This site asks a binder to cover small nonpolar side chains while accommodating the arginines and glutamate around them, whose charges are costly to bury without a partner. It is a mostly helical surface on a DUF222 domain-containing protein from Mycobacterium sp. URHB0044, and the binder is a 123-residue nanobody.

Target sequence: MFDGSECELIEVMGEATRDESTATAQRLLAVGRLYARRAVELAQWNTWRTDVTAEVAAEVSAAQNVSHARAVGQINYGRTLCERLPMVATVFLRGTIDFRMVSTIIA

Starting nanobody: QVQLQESGGGLVQAGGSLRLSCAASGQTRGISIMGWFRQAPGKEREFVALIYVVSGLTYYADSVQGRFTISRDNAETTVYLQMNSLKPEDTAVYYCAAFLLSPDDWGRINFYWGQGTQVTVSS

A model of the two together, with the target as the first chain:
């Protein structure tokens, strides 16, 4: 027989799961936006050989305390969501799909 | 080969409005982002606004947030910059830019510039 505290725990788990997905979406979209901002800022120098990925990966690595490889992975997801998958990004921001689903869609 | 042609610049009183247009022609498939930059006399070229061609997401420089709106024509690769509440500090040559960002080529950026259109805001 469940009591009211068990129902509260189930509700907390559901809400926390959605909040985690929303926060992940916000983080990855921010990385994608940073990439675009750095790309357009570097274009003011009219250069053809700009390594924007390396620059943004260093910034992401420093801000999040993650490896370079993980930072590059986030850039890939963030760019894909911002540039090509606006409906997936919207659903992800609502927290109704998790990162595992998003990674499968992008793969 | 992408060609960009700006139009809509001119002289306007402070507080007024202008709408800039940028038409892209040539091999426009693959353009990921279009945007606007400006360069005032004696200053470096600065970012103004961008729009993602597919998603429609937009971003603005802090100095123009709330006053300028970037948009695109659904039919073609034409972007607009609606400039409201203009200030003398907005006086510059405005350049359109188009960015081709490859999904598989994270380090390379191909971009093209327009010739620029003069915007002068008098007090």
């Amino acid at each position: 027989m469940f009591d009211g505290s068990e129902c509260e725990l189930i509700e907390v788990m559901g809400e926390a799961t959605r909040d985690e997905s929303t926060a992940t979406a916000q983080r990855l979209l921010a990385v994608g936006r940073l990439y675009a901002r750095r790309a357009v800022e570097l274009a003011q120098w009219n250069t053809w050989r700009t390594d924007v990925t390396a620059e943004v990966a260093a910034e992401v690595s420093a801000a999040q305390n993650v490896s370079h490889a993980r930072a590059v992975g986030q850039i890939n997801y963030g760019r894909t969501l911002c540039e090509r998958l606006p409906m997936v990004a919207t659903v992800f921001l609502r927290g109704t799909i998790d990162f595992r689903m998003v990674s499968t869609i992008i793969a | 080969q992408v060609q960009l042609q700006e139009s809509g610049g001119g002289l306007v009183q402070a507080g007024g409005s202008l709408r800039l247009s940028c038409a892209a022609s040539g091999q426009t498939r693959g353009i990921s982002i279009m945007g606007w930059f400006r360069q005032a006399p004696g200053k470096e070229r600065e970012f103004v606004a961008l729009i993602y061609v597919v998603s429609g997401l937009t971003y603005y420089a802090d100095s123009v947030q709330g006053r300028f709106t970037i948009s695109r024509d659904n039919a073609e690769t034409t972007v607009y910059l609606q400039m409201n509440s203009l200030k003398p500090e907005d006086t510059a040559v405005y350049y359109c830019a188009a960015f081709l960002l490859s999904p598989d080529d994270w380090g390379r950026i191909n971009f093209y510039w327009g010739q620029g259109t003069q915007v002068t805001v008098s007090s």

Every structure and change in binding here is computed, and none is measured. Numbering runs sequentially along each chain and follows no antibody scheme. Replacements are always in the binder, and each step is compared with the baseline, the best design so far.

## Step 1: I33→F/R108→Q

I33 in CDR1 grazes target A36, while R108 in CDR3 has no lasting contact. This pair against the target: predicted favorable.

F33 packs against target A36 and A39, and Q108 brushes target R49 and T50. Binder S32 gains a hydrogen bond to target E83, and binder E44 meets target W45. The ring plausibly fills space above the small alanines, though neither replacement is tested alone. Both enter the baseline.

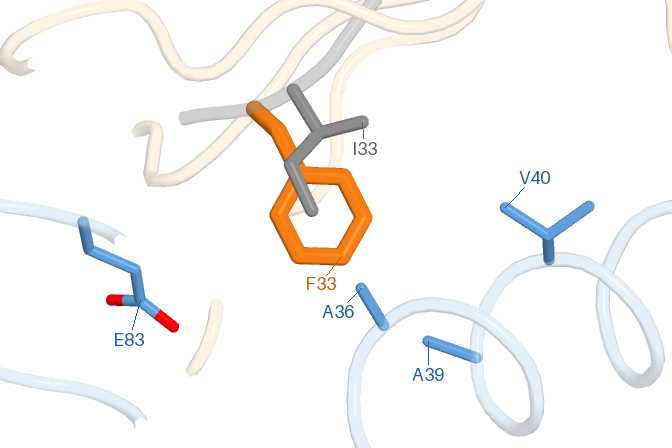
I33→F near target A36, A39, V40 and E83, with the old side chain gray, the new one orange and target residues blue. In every panel, a dashed line is a polar contact in that particular model; the discussion ignores those that don't recur across predictions.

## Step 2: Y52→F/N110→Q

Y52 in CDR2 rests on target C82 and E83; N110 in CDR3 has no steady partner. For this variant, predicted affinity relative to the baseline falls.

F52 keeps both contacts and adds target A36, while Q110 stays free. However, binder S32 loses its bond to target E83, and binder L101 leaves target Y35. The tyrosine hydroxyl may help organize this polar neighborhood. The baseline stands.

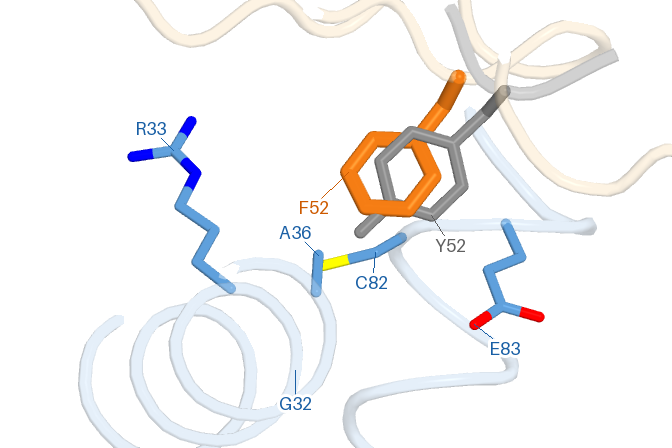
Y52→F with target A36, C82 and E83.

## Step 3: G107→N

G107 in CDR3 forms a backbone-to-backbone hydrogen bond with target V52. With asparagine here, the target is expected to find the binder an essentially unchanged partner.

N107 gives up that bond and lightly touches target D51, suggesting that the bond contributes little overall. G107 stays.

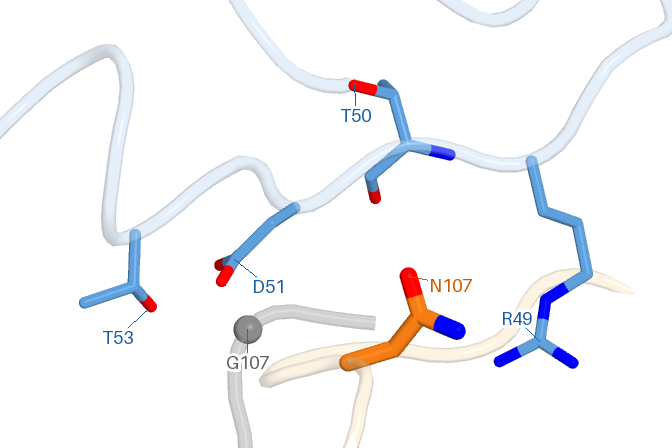
G107→N with target R49, T50, D51 and T53.

## Step 4: Y52→F/F111→S

Y52 lies against target C82 and E83, and F111 in CDR3 covers target L42 and A43. This pair against the target: predicted strongly unfavorable.

No reliable pose emerges. Since Y52→F also appears in the milder decline of step 2, removing the nonpolar cover of F111 probably adds to the damage. Neither is kept.

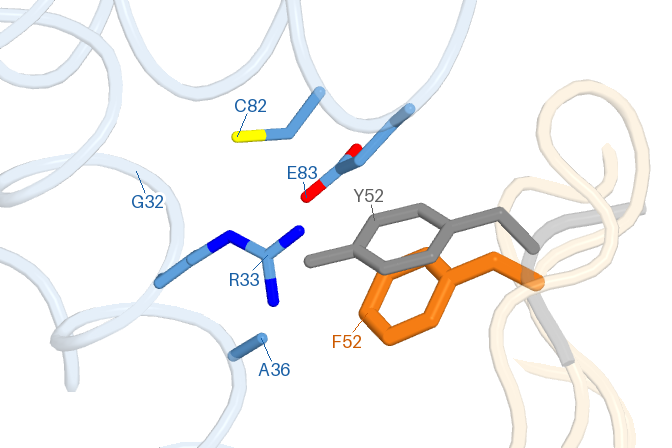
Y52→F with target R33, A36, C82 and E83.

## Step 5: F33→H

F33 sits over target A36 and A39. For the histidine variant, computed affinity falls far below the baseline.

The binder cannot be placed with confidence. Histidine keeps a ring but brings polar nitrogens that alanine methyl groups cannot satisfy, a likely mismatch. F33 stays.

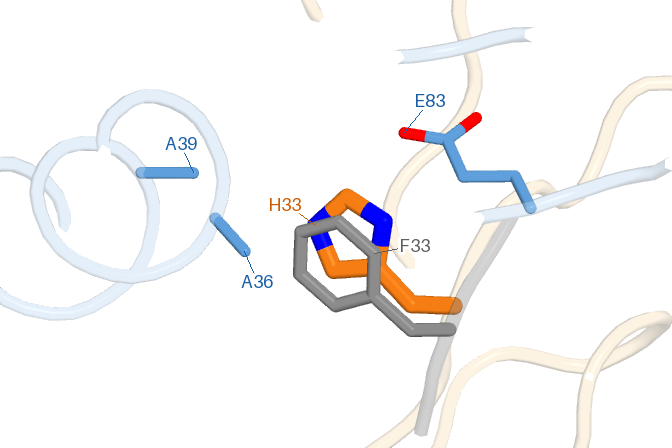
F33→H with target A36, A39 and E83.

## Step 6: Y52→L

Leucine replaces the ring that contacts target C82 and E83. With this replacement, the target is predicted to find the binder a much looser partner.

There is no dependable model of the complex. This single replacement shows that Y52 matters to the prediction, and suggests that hydrophobicity cannot substitute for its flat shape and polar tip. Y52 stays.

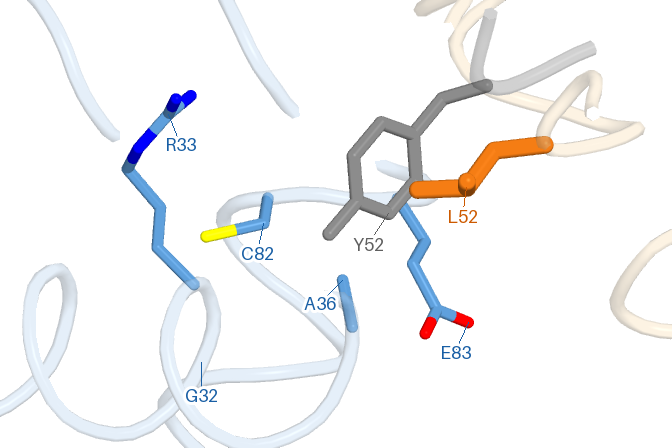
Y52→L with target A36, C82 and E83.

## Step 7: L101→Y

L101 in CDR3 packs against target Y35 and R79. Tyrosine here against the target: predicted favorable.

Y101 keeps only the R79 contact. Elsewhere, binder S32, V54 and Y59 gain packing with target E83, P86 and R37 respectively, while binder S55 loses its hydrogen bond to the target C82 backbone. An aromatic face may suit arginine better than leucine does, although the benefit could also come from these scattered adjustments. Y101 joins the baseline.

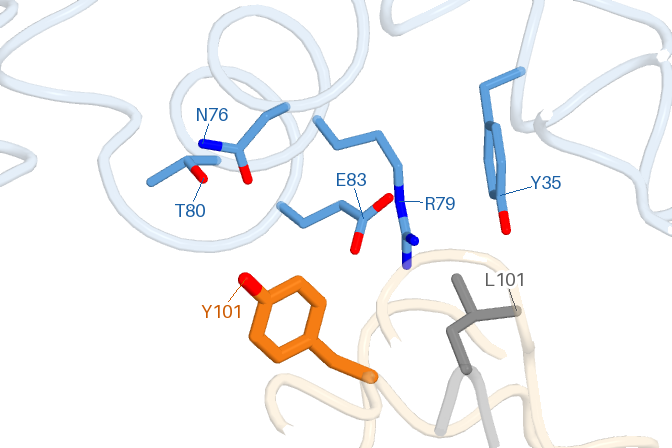
L101→Y with target Y35, R79, T80 and E83.

## Step 8: L57→D/Q108→R

L57 in CDR2 just reaches target R33, and Q108 skims target Y35 and R79. For this variant, predicted affinity relative to the baseline rises.

D57 forms a salt bridge with target R33, the restored R108 grazes target T50, and binder Y101 gains a hydrogen bond to target T80. Trading a marginal nonpolar contact for a charge pair is a likely explanation, but the two replacements are not separated. Both are carried forward.

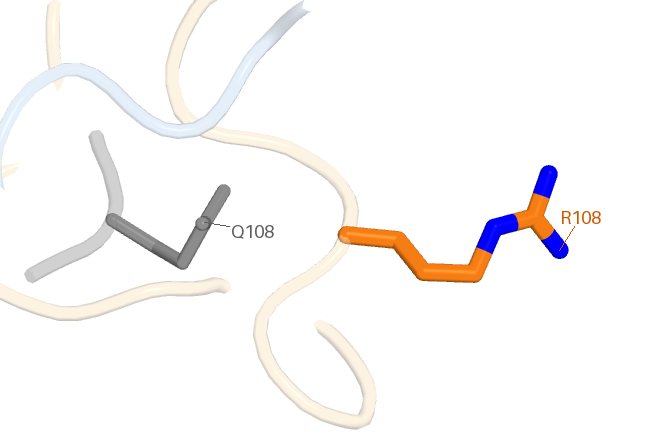
Q108→R, with the old binder laid onto the new pose and no target residue close enough to draw.

## Step 9: I31→G/Y59→D

I31 in CDR1 brushes target R84, and Y59 in CDR2 leans on target R37. With both replaced, the target is expected to find the binder a looser partner.

G31 still brushes R84, and D59 forms a salt bridge with R37. New backbone hydrogen bonds reach target R33 and R79, but binder S32 and Y101 lose their bonds to target E83 and T80, and Y101 stops packing against R79. These losses, perhaps with added flexibility from glycine, seem to outweigh the new charge pair. The baseline stands.

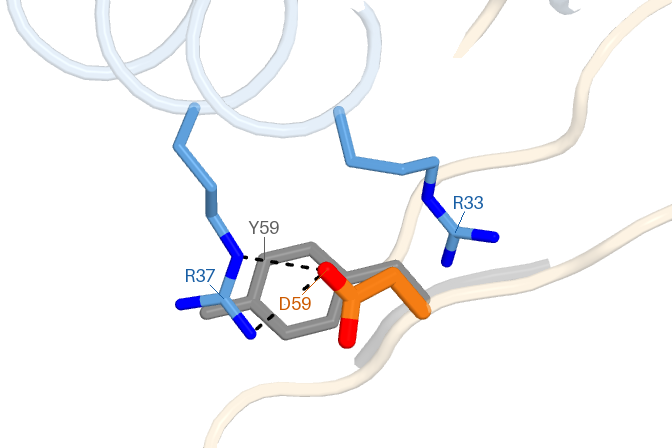
Y59→D with target R33 and R37.

## Step 10: V54→K

V54 in CDR2 nestles against target E83 and P86. Lysine here against the target: predicted strongly unfavorable.

K54 keeps both contacts and adds target R84, but forms no salt bridge with E83. Binder Y59 also leaves target R37. An unpaired positive charge beside an arginine may be the cost. V54 stays.

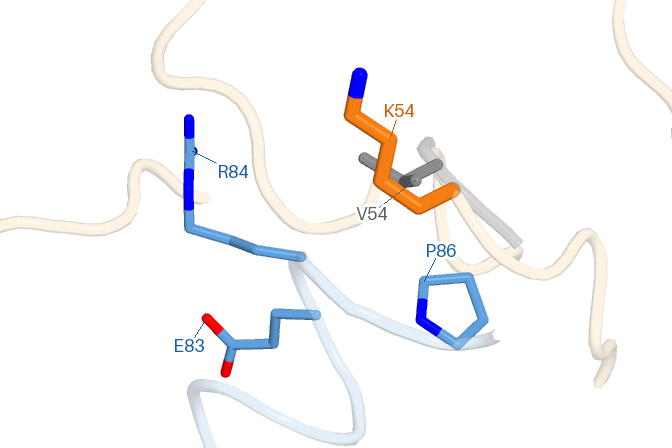
V54→K with target E83, R84 and P86.

## Step 11: S32→D/S55→D

S32 in CDR1 hydrogen-bonds to target E83, and S55 in CDR2 touches target P86. For this variant, modelled affinity drops far below the baseline.

No trustworthy pose is found. Repulsion between D32 and target E83 is a reasonable suspect, as is a charge placed against the nonpolar proline. Both serines stay.

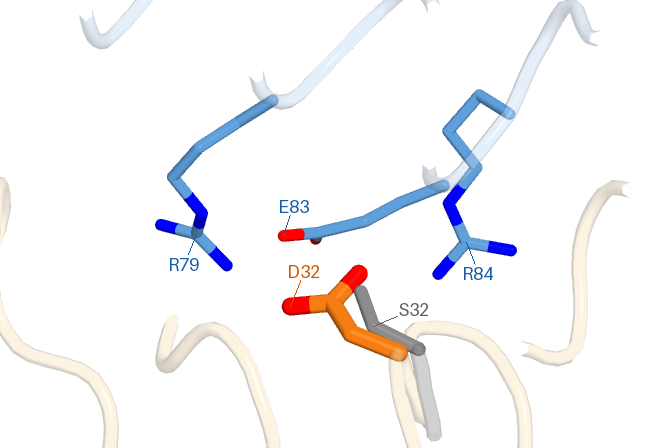
S32→D, laid onto the earlier design's pose, with target R79, E83 and R84.

## Step 12: R108→S

R108 makes only glancing contact with target T50. With serine here, the target is predicted to find the binder much the same partner.

S108 has no persistent contact, so this side chain appears to matter little. That indirectly supports D57 as the useful replacement in step 8. The baseline keeps R108.

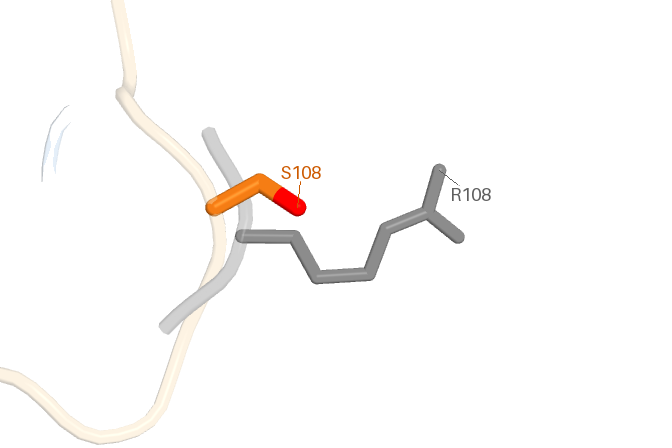
R108→S, with no target residue close enough to draw.

## Step 13: Y52→I/S55→Y

Y52 covers target C82 and E83, while S55 abuts target P86. This pair against the target: predicted strongly unfavorable.

The binding geometry is uncertain. Isoleucine may share the shortcomings of leucine at position 52, and tyrosine may crowd the space that serine occupies. Neither is kept.

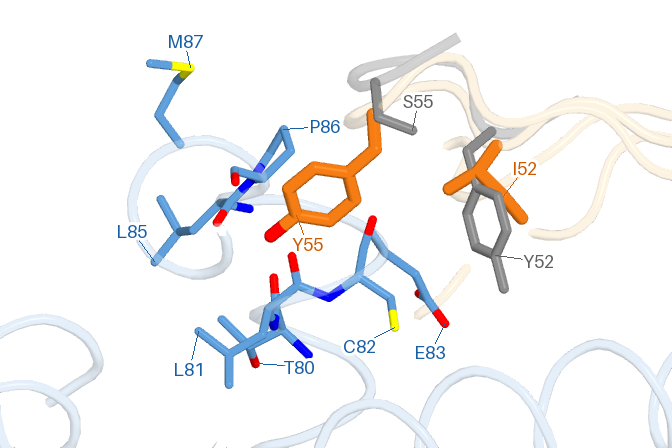
Y52→I/S55→Y, laid onto the earlier design's pose, with target C82, E83 and P86.

## Step 14: R29→E/F99→E

The backbone of R29 in CDR1 hydrogen-bonds to target R84, and F99 in CDR3 spans target A39, V40 and A43. For this variant, predicted affinity falls steeply from the baseline.

No convincing complex results. E99 would put a carboxylate on a nonpolar patch, probably at a high cost in lost hydration, though the charge reversal at position 29 may contribute. The baseline stands.

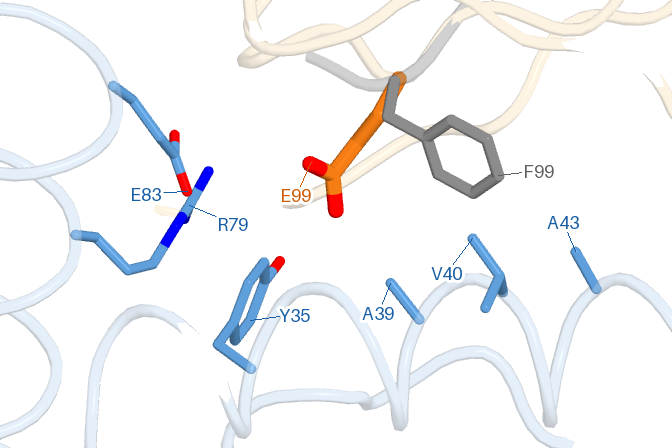
F99→E, laid onto the earlier design's pose, with target A39, V40 and A43.

## Step 15: Y52→M/S55→M

Y52 contacts target C82 and E83, and S55 contacts target P86. With methionine at both positions, the target is expected to find the binder a looser partner.

Both methionines settle on C82 and the pose shifts. Binder F37 trades target V40 and Q44 for W48, and binder F47 loses its backbone bond to Q44. New contacts from binder Y59 to target V40 and binder S102 to target R79 apparently do not repay the disturbed framework. Neither replacement is kept.

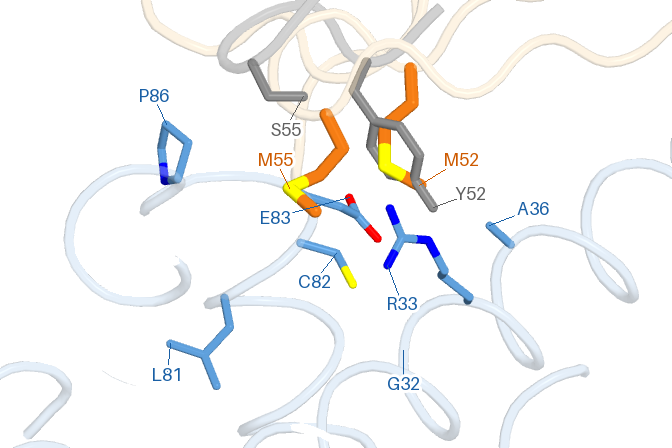
Y52→M/S55→M with target C82, E83 and P86.

## Step 16: S55→Y/Y59→W

S55 sits beside target P86, and Y59 lies along target R37. This pair against the target: predicted strongly unfavorable.

The pose is too uncertain to assign contacts. Both side chains grow, so crowding is plausible at either position. The baseline stands.

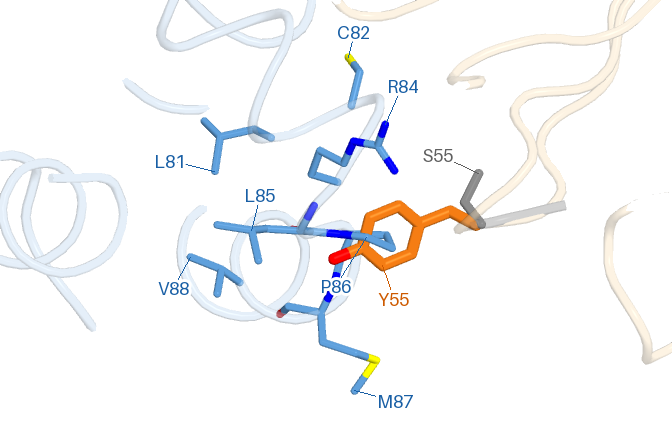
S55→Y, laid onto the earlier design's pose, with target C82, L85 and P86.

## Step 17: Y59→G/L100→W

Y59 packs against target R37, while L100 in CDR3 scarcely reaches target R79. For this variant, computed affinity relative to the baseline falls sharply.

No clear placement emerges. Glycine removes the ring that meets R37, and tryptophan may disturb CDR3, but their effects cannot be separated. Both are dropped.

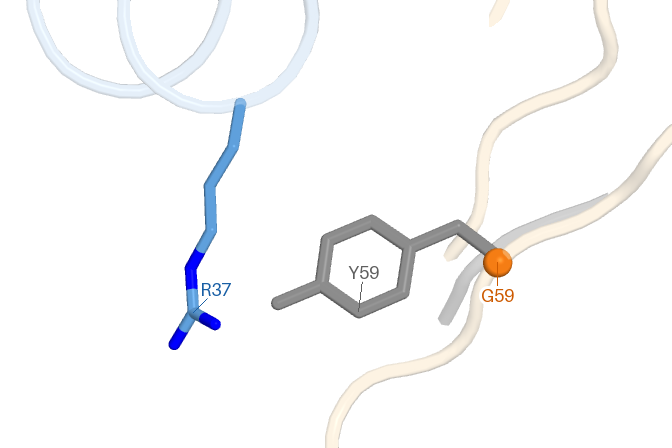
Y59→G with target R37.

## Step 18: Y101→F/F111→K

Y101 packs against target R79, E83 and R84, and hydrogen-bonds to target T80 and, through its backbone, to R79. F111 covers target A43. With both replaced, the target is predicted to find the binder a far looser partner.

The complex cannot be modelled reliably. F101 lacks the hydroxyl for T80, and K111 would bring charge to a nonpolar spot, so either could be responsible. The baseline stands.

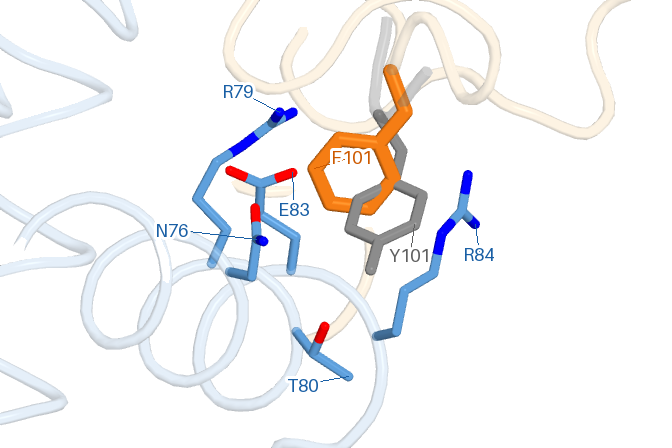
Y101→F, laid onto the earlier design's pose, with target R79, T80, E83 and R84.

## Step 19: Y52→F/F99→Y

Y52 rests on target C82 and E83, and F99 on target A39, V40 and A43. For this variant, predicted affinity falls far below the baseline.

F52 retains only E83. Y99 leaves the nonpolar patch to pack against and hydrogen-bond with target Y35, while binder F33 and Y59 lose target A36 and R37 respectively. The decline exceeds that of step 2, suggesting that a hydroxyl is poorly tolerated at position 99. Neither is kept.

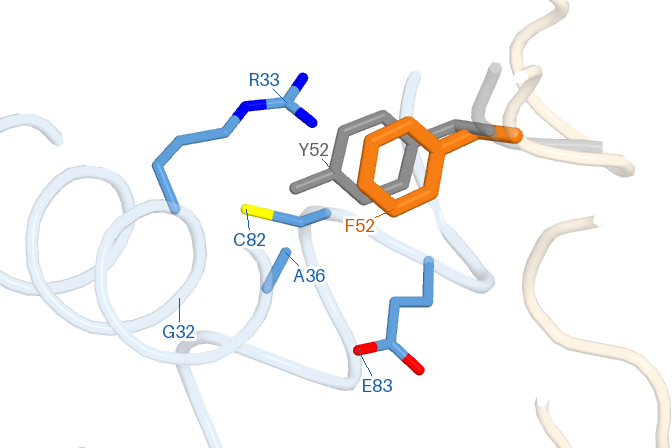
Y52→F with target G32, A36, C82 and E83.

## The resulting design

The best design is the baseline from step 8, which carries I33→F/L57→D/L101→Y, with position 108 back at its original arginine. It is predicted to bind far better than the start, and its interface is modelled with confidence.

Final sequence: QVQLQESGGGLVQAGGSLRLSCAASGQTRGISFMGWFRQAPGKEREFVALIYVVSGDTYYADSVQGRFTISRDNAETTVYLQMNSLKPEDTAVYYCAAFLYSPDDWGRINFYWGQGTQVTVSS

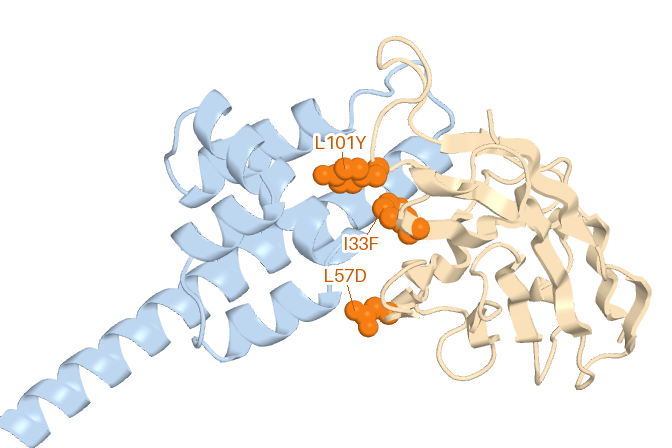
The whole final complex, with the target pale blue, the binder pale orange and side chains that differ from the start as orange spheres.

The predictions favor nonpolar aromatic cover over target A36, A39, V40 and A43. Binder F33, F99 and F111 supply it, along with framework F37, F47 and W113, which are never varied. Every variant that puts a polar or charged group in place of one of the first three fares much worse, though only position 33 is tested alone.

Around target R79 to P86, they favor tyrosine at binder positions 52 and 101, valine at 54, and small serines at 32 and 55, with S32 hydrogen-bonding to target E83. The backbone of binder R29 and G30 holds target R84. Target R33 appears to suit an acidic partner at binder 57, while target R37 is best served, among the variants tried, by the ring of binder Y59. Binder positions 107 and 108 look tolerant.

They argue against aliphatic replacements at binder 52, lysine at 54 and, less certainly, bulk at 55 or an acid facing target E83. A new salt bridge or hydrogen bond seems worthwhile only when the surrounding packing survives.